The target was a bacterial AMP-activated protein kinase glycogen-binding domain-containing protein.

Target sequence: MAETPQKPKKVRFEYPVPAGEVLLVGDFTQWESVVIKLKRGRKTAWQVDVSLSPGRYEYRFIVDGTWTDDPACDSRSPNEFGGVNCVRVVT

Starting antibody Fv, numbered sequentially along each chain: VH: EVKLVESGGGLVKPGGSLKLSCAASGFNFRIWQMSWVRQTPEKRLEWVATINGNGSTIYSLDSVKGRFTFFRDNARNTLYLQMSSLRSEDTAMYFCSRETQEYYLEYWGQGTLVTVSS VL: DVLMTQTPLSLPVGLGDQASISCRSSQSLLDSNGNTDLEWYLQKPGQSPKLLIYKVSNRFSGVPDRFSGSGSGTDFTLKISRVEAEDLGVYYCFQGTFYPRTFGGGTKLEIK

This is the structural model for those sequences.
Amino acid sequence: MAETPQKPKKVRFEYPVPAGEVLLVGDFTQWESVVIKLKRGRKTAWQVDVSLSPGRYEYRFIVDGTWTDDPACDSRSPNEFGGVNCVRVVT
Amino acid sequence: EVKLVESGGGLVKPGGSLKLSCAASGFNFRIWQMSWVRQTPEKRLEWVATINGNGSTIYSLDSVKGRFTFFRDNARNTLYLQMSSLRSEDTAMYFCSRETQEYYLEYWGQGTLVTVSS
Amino acid sequence: DVLMTQTPLSLPVGLGDQASISCRSSQSLLDSNGNTDLEWYLQKPGQSPKLLIYKVSNRFSGVPDRFSGSGSGTDFTLKISRVEAEDLGVYYCFQGTFYPRTFGGGTKLEIK
Repeated sequence: MAETPQKPKKVRFEYPVPAGEVLLVGDFTQWESVVIKLKRGRKTAWQVDVSLSPGRYEYRFIVDGTWTDDPACDSRSPNEFGGVNCVRVVT
Repeated sequence: EVKLVESGGGLVKPGGSLKLSCAASGFNFRIWQMSWVRQTPEKRLEWVATINGNGSTIYSLDSVKGRFTFFRDNARNTLYLQMSSLRSEDTAMYFCSRETQEYYLEYWGQGTLVTVSS
Repeated sequence: DVLMTQTPLSLPVGLGDQASISCRSSQSLLDSNGNTDLEWYLQKPGQSPKLLIYKVSNRFSGVPDRFSGSGSGTDFTLKISRVEAEDLGVYYCFQGTFYPRTFGGGTKLEIK
């Protein structure tokens, strides 16, 4: 490696709507290879902290078995299926 | 590789019952929406039902409500269709399909034949 | 229910010809989010259906660029610019905008 990698940062993902199960998938999970379960928080319905190096990541939630946008994301990118992925930039 | 194998079809009299299975492999079954589609002897395709990844939401044809039960066993990677009160118009090749993230019917099995005849 | 009407029912063509298949829906397929979930499937003899086109005009992965979809509202078209032998079979349009999701009656593409 010619450059020093930056340390991963704790990145919070939240889903503020009541649900039975919320999963997180994206670039950092190789989409379906690994899924990350969100946990219920006290003030936020669902949350998880993910360790991510600085970079640009595309992601979505799976809410009660349905692929769903993060309603709070500001930035979206077209996906190969005619929909969009949410984008998270970690600085 | 994604693989879907239907089974459980056969010949049954009107009013009878059958249980169809769709064995899935090669993908993380529990996160994918699945559908049943049937093809009549006249080669018409008819969507029958859709079930979301965790099985909590099911849509189906009105004509099969109360007669067909749709469920999935994510621990066994298997989709099920329990049919009862079968009618001659239910005669068809039954396919299961895995949908994409945007809910298009991407992968299809080879089908299992259901024949309802007196 | 949304009725999907395909024309023609049978389409004889010569190899290398252009083919055009029409699909009409009984109501607009434009949803409240601006999406139109109109798809085209091909079923070759002895095989299961395969996805060709999604959201009116997008070719699915691995589909040759001789296939194109177009249309809006209630009127949709699939075109094949140069028919090859591997393109023969039955083409179905499909709407996923409304439940129940519905197929067209099919168009058989065959060599004349």

All structures and outcomes here reflect how a predictive model saw the interface, and none was measured at the bench.

With heavy-chain G53L/Y104M, the modelled interaction became much weaker than in the starting design. In CDR-H2, G53 had formed a backbone hydrogen bond with target G65, while Y104 in CDR-H3 had lain against target F81 and bonded to its backbone. The variant could not be placed reliably. Leucine may have crowded the close approach of the two backbones, but its effect was not isolated.

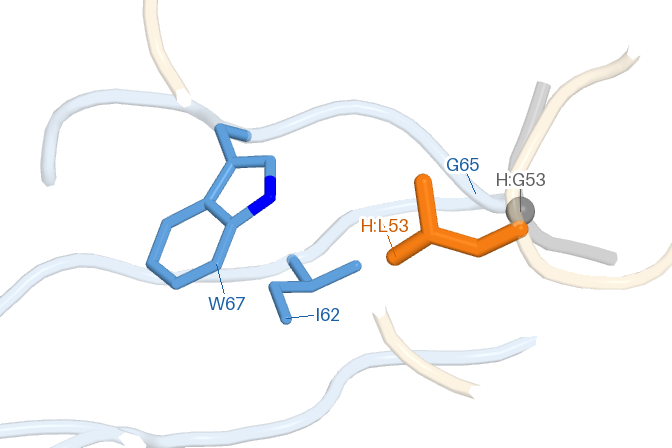
Heavy-chain G53L near target I62, G65 and W67, with the old residue gray, the new one orange and the target's residues blue. Dashes in these pictures mark polar contacts in a single prediction; the text follows the consensus of the predictions, so the two can differ.

Heavy-chain N52T/Q101Y came out far behind the starting design in the prediction. N52 had hydrogen-bonded to the backbone of target D64, and Q101 had rested against target W67 and F81. No dependable binding arrangement emerged, so inadequate reach of threonine and excess bulk of tyrosine both remained possible causes.

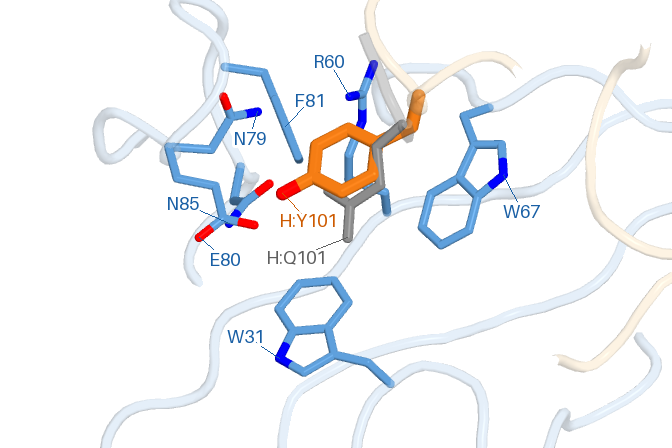
Heavy-chain Q101Y among target residues including R60, W67, N79 and F81.

Heavy-chain S56L/Y104V left the modelled interaction essentially unchanged, and the starting design remained the current lead. Neither new residue kept a consistent contact, so the hydrogen bonds from S56 to target D64 and from Y104 to target F81 disappeared. Light-chain F60 also left target F81. These contacts seemed dispensable, although a new bond from heavy-chain N54 to the target D64 backbone may have compensated.

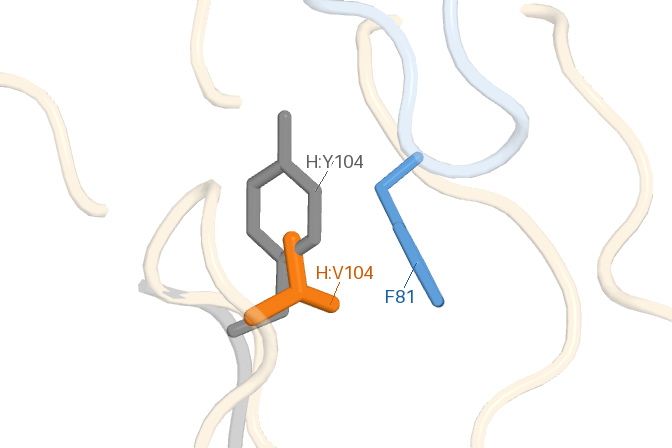
Heavy-chain Y104V beside target F81.

Heavy-chain R30Y with light-chain Y54N finished about level with the current lead in the prediction and was not retained. R30 gave up a salt bridge to target E21. At light-chain position 54, asparagine lost the bond to the target E80 backbone and only grazed target F81 and G82. Heavy-chain N28 and W32 each lost a bond to target E32, while heavy-chain Q101 gained one to target N85. The contacts did not explain why these losses were tolerated.

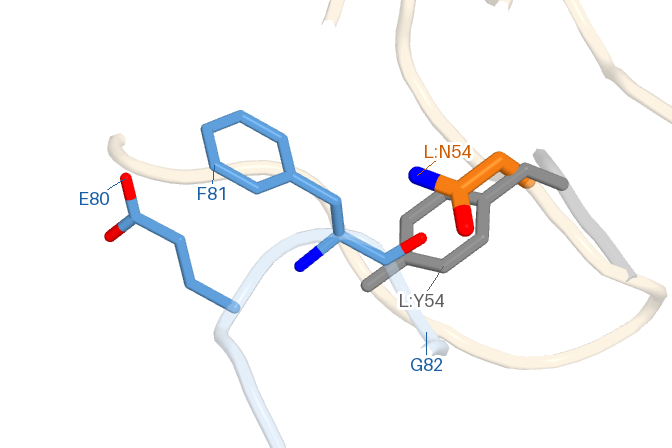
Light-chain Y54N beside target E80, F81 and G82.

Heavy-chain Y104L with light-chain F60A made the modelled interaction much stronger, and this variant became the current lead. Leucine kept nonpolar contact with target F81 without tyrosine's hydrogen bond, whereas alanine no longer reached that ring. Heavy-chain Q101 gained a bond to target N85, and heavy-chain E102 settled against target N79. Less aromatic bulk around F81 may have let CDR-H3 seat better, though neither mutation could be credited alone.

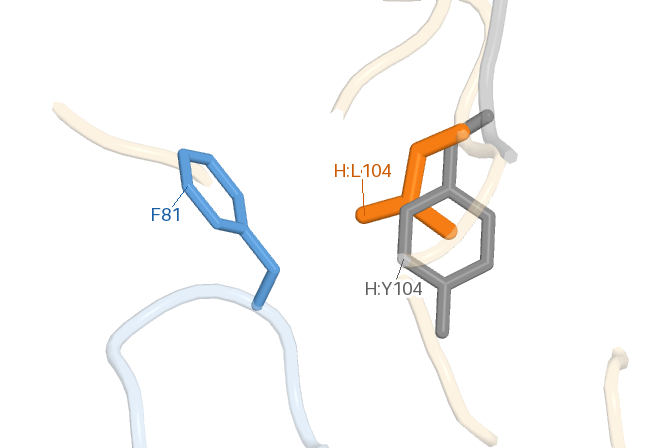
Heavy-chain Y104L beside target F81.

On that background, heavy-chain I31T with light-chain Y54R caused the modelled interface to deteriorate sharply. I31 had contacted target E32 and I62, and Y54 had lain along target E80 to G82. With no trustworthy structure for the variant, one could only infer that a polar group beside hydrophobic I62, or a long charged side chain beside F81, was unfavorable.

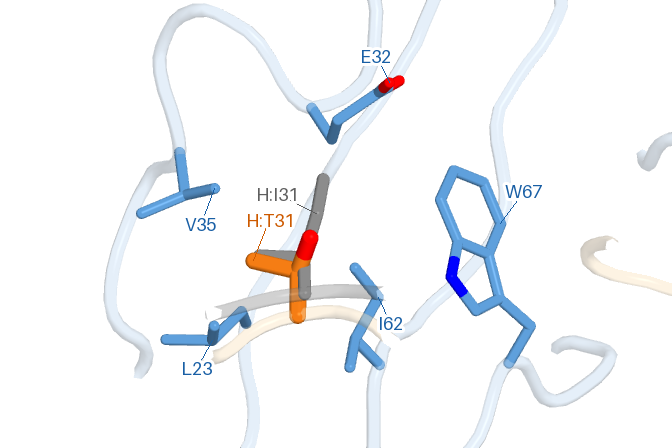
Heavy-chain I31T near target L23, E32, V35, I62 and W67.

Heavy-chain N28P with light-chain K55L was expected to hurt binding severely. Proline still touched target E32 and leucine still touched target G82, but the hydrogen bonds at both positions were gone, consistent with proline lacking a backbone NH and leucine a side-chain donor. Heavy-chain W32 and S56 also lost bonds, and a new salt bridge from heavy-chain R98 to target E32 was evidently insufficient compensation.

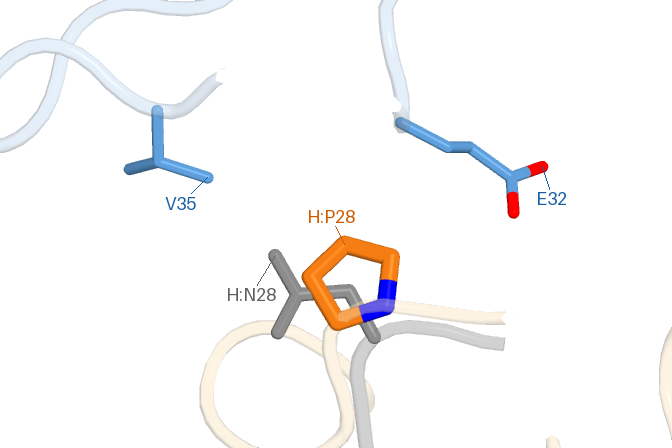
Heavy-chain N28P near target E32 and V35.

The modelled interaction weakened greatly with heavy-chain I31V/E102F. Valine preserved contact with target I62 and the backbone bond to target W67, but no longer touched target E32. Phenylalanine occupied the glutamate's site without its salt bridge to target R60 or hydrogen bond to target N79. Covering those polar groups with a nonpolar ring was a plausible cost, although the valine may also have contributed.

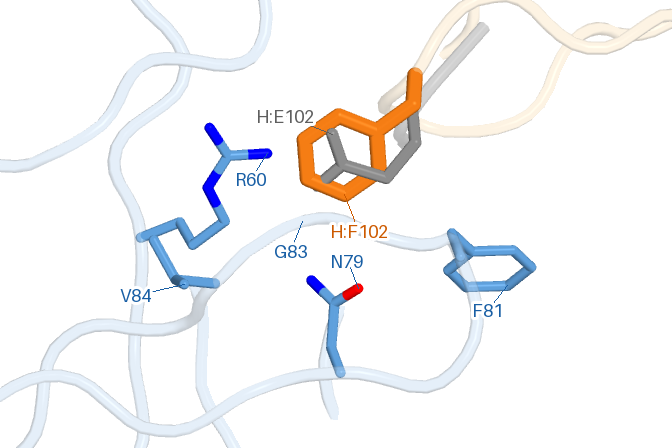
Heavy-chain E102F among target R60, N79, F81, G83 and V84.

Heavy-chain N52S/R98G fell far behind the current lead in the prediction and yielded no reliable pose. Serine may have been too short to reproduce the bond from N52 to the target D64 backbone. R98 had only brushed target E32, but glycine at the base of CDR-H3 could have loosened that loop.

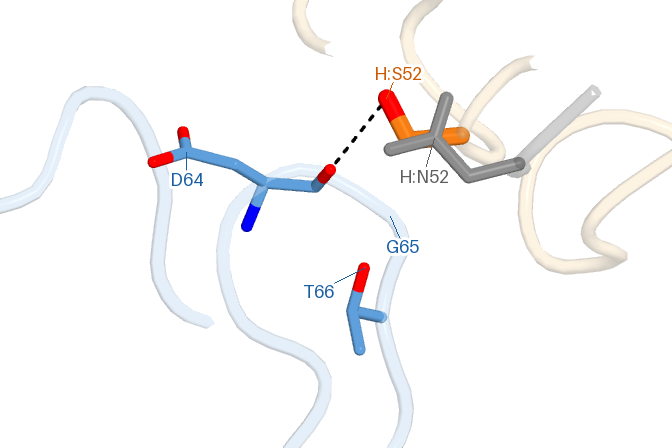
Heavy-chain N52S beside target D64, G65 and T66.

With heavy-chain N28Y/W32H, the modelled interface deteriorated markedly. Both original residues had hydrogen-bonded to target E32. Tyrosine lay against target V35 instead, while the smaller histidine scarcely reached E32 and lost the tryptophan's contact with target W67. Heavy-chain R98 gained a salt bridge to E32, but heavy-chain R30 came near the like-charged target K37. Lost aromatic packing and repulsion may both have mattered.

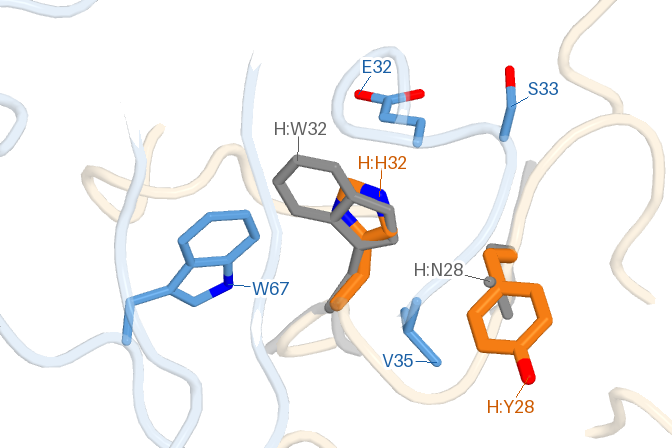
Heavy-chain N28Y/W32H near target E32, S33, V35 and W67.

Heavy-chain T100N with light-chain Y54S improved the modelled interface, and both mutations were carried forward. N100 maintained contact with target F81. The small framework serine bonded to the F81 backbone, while light-chain N58 took over the tyrosine's bond to the target E80 backbone. Light-chain K55 lost its bond to target G82, but heavy-chain I31 and Y103 gained packing against target V35 and W67, respectively. Removing another ring near F81 may have allowed a closer fit.

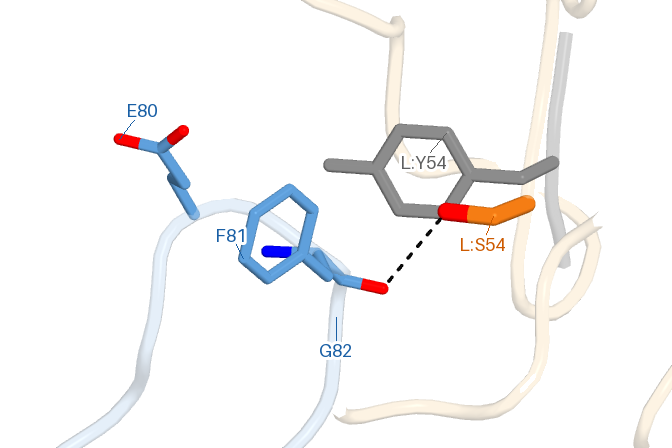
Light-chain Y54S beside target E80, F81 and G82.

Heavy-chain N28K with light-chain D37N came out ahead in the prediction and became the current lead. The longer lysine traded asparagine's bonds with target E32 for a bond to the target S33 backbone and contact with target V35. Heavy-chain Q33 engaged target T66, and heavy-chain G53 added a backbone bond to target D64. These gains apparently outweighed reduced packing by heavy-chain I31 and the lost bond from heavy-chain W32 to E32. Light-chain position 37 had no persistent target contact before or after, so any contribution was probably indirect.

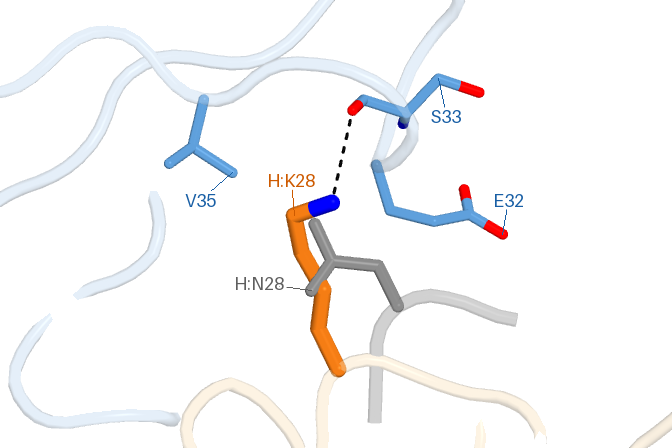
Heavy-chain N28K near target E32, S33 and V35.

Heavy-chain R30S/W32Y made the modelled interaction much weaker. Serine abandoned the salt bridge to target E21, although tyrosine kept contact with target E32 and W67 and added a bond to E32. Heavy-chain K28 switched its bond from target S33 to E32. The recently gained packing of heavy-chain Q33 against target T66 and bond from heavy-chain G53 to target D64 also vanished, suggesting a disturbance across both loops.

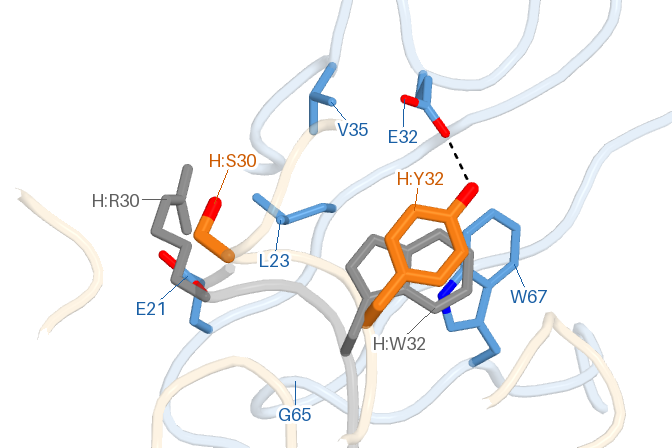
Heavy-chain R30S/W32Y among target residues including E21, E32 and W67.

Heavy-chain R30L/W32Y likewise came out far behind in the prediction, and the antibody shifted on the target. Leucine could not pair with target E21 and merely skimmed target Q30, E32 and S33, while tyrosine now lay against target F81. Because both variants combined loss of the arginine with W32Y, the two effects could not be separated.

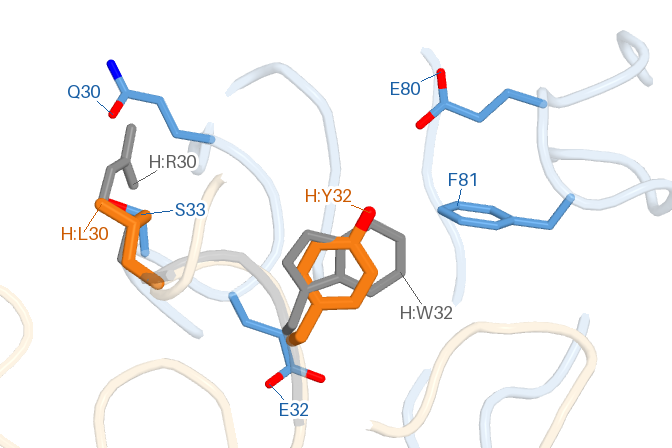
Heavy-chain R30L/W32Y near target Q30, E32, S33, E80 and F81, with the old binder superimposed on the new pose.

Heavy-chain N100Q with light-chain N58M was expected to hurt binding substantially. Both positions kept their packing around target F81, but methionine could not replace the asparagine's hydrogen bond to the target E80 backbone. Heavy-chain Q101 gained a bond to target R60, while heavy-chain K28, Q33 and G53 lost contacts with target S33, T66 and D64. Packing alone seemed insufficient at light-chain position 58, although the longer glutamine could also have been responsible.

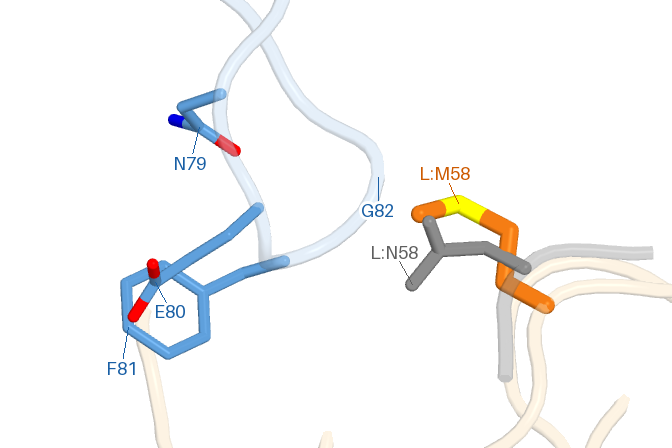
Light-chain N58M beside target N79, E80, F81 and G82.

Heavy-chain N54K/E102I greatly weakened the modelled interaction. Lysine formed a salt bridge with target D64, but isoleucine lost the interactions with target R60 and N79, and heavy-chain K28, Q33 and G53 again shed contacts. Together with the variant containing E102F, this suggested that position 102 needed its carboxylate and that a charge pair elsewhere was no substitute.

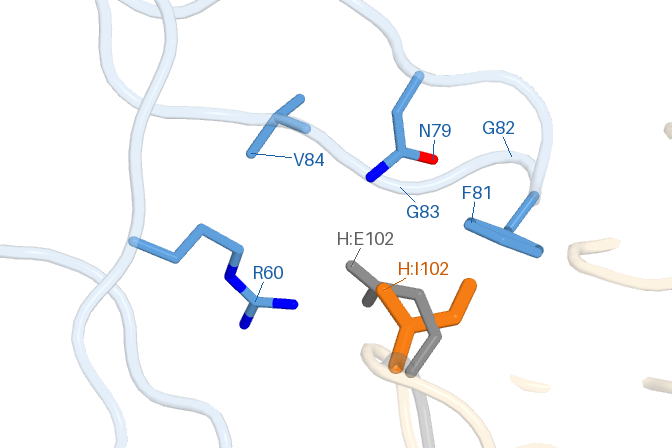
Heavy-chain E102I among target residues including R60, N79, F81 and G83.

With heavy-chain N54Q/Y103W, the modelled interface deteriorated, though less steeply. Glutamine kept the backbone bond to target D64, but its side chain bonded to target E21 in place of D64. Tryptophan retained the bond to the target W67 backbone while losing packing against that residue, and heavy-chain K28 lost its bond to target S33. The larger side chains may have offered similar chemistry with poorer geometry.

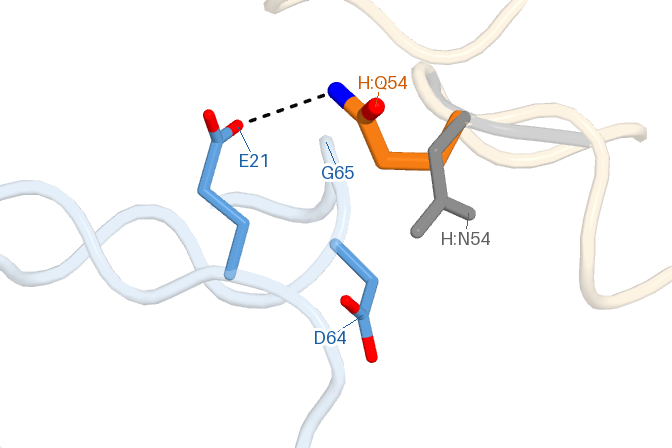
Heavy-chain N54Q near target E21, D64 and G65.

Heavy-chain R30Y/Q33A trailed the current lead by a wide margin in the prediction. Tyrosine gave up the salt bridge to target E21, and alanine lost both the hydrogen bond and the packing with target T66. Heavy-chain G53 and N54 also lost their backbone bonds to target D64. The earlier tolerance of R30Y pointed toward Q33A, although the background and accompanying mutation had differed.

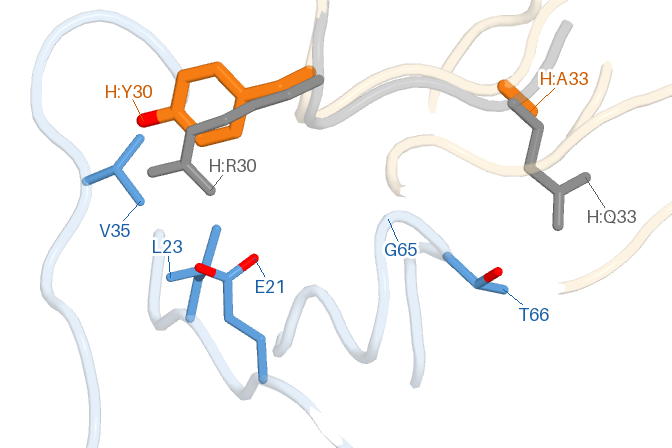
Heavy-chain R30Y/Q33A near target E21, L23, V35, G65 and T66.

The best design overall carried heavy-chain N28K/T100N/Y104L and light-chain D37N/Y54S/F60A. Its interface was modelled with confidence, and its predicted interaction was much stronger than that of the starting design.

Final sequence: VH: EVKLVESGGGLVKPGGSLKLSCAASGFKFRIWQMSWVRQTPEKRLEWVATINGNGSTIYSLDSVKGRFTFFRDNARNTLYLQMSSLRSEDTAMYFCSRENQEYLLEYWGQGTLVTVSS VL: DVLMTQTPLSLPVGLGDQASISCRSSQSLLDSNGNTNLEWYLQKPGQSPKLLISKVSNRASGVPDRFSGSGSGTDFTLKISRVEAEDLGVYYCFQGTFYPRTFGGGTKLEIK

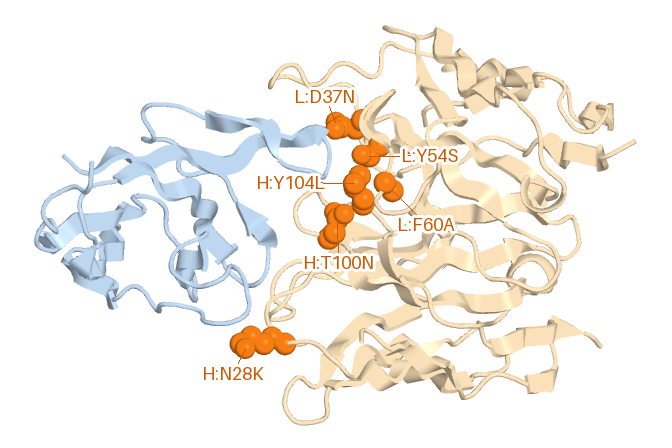
The final complex, with the target pale blue, the binder pale orange and side chains that differ from the start as orange spheres.

For this target, the predictions favored an acidic heavy-chain E102 facing target R60 and N79, with heavy-chain I31, W32, Q101 and Y103 covering the hydrophobic surface at target I62 and W67. Target D64 to T66 was best matched by the amides of heavy-chain Q33, N52 and N54 and the compact backbone of G53. Long basic side chains suited heavy-chain positions 28 and 30, reaching target S33 and E21, although that salt bridge was dispensable in one early variant. Around target F81, the preferred combination had fewer aromatic rings: leucine at heavy-chain 104, alanine at light-chain 60, and small polar residues at heavy-chain 100 and light-chain 54 and 58, the latter two bonding to the target backbone.

The predictions disfavored variants that placed hydrophobic residues at heavy-chain 102 or light-chain 58, shortened heavy-chain I31, Q33 or N52, or replaced heavy-chain W32 or G53. Because mutations were always made in pairs, these preferences were better supported for combinations than for any single residue.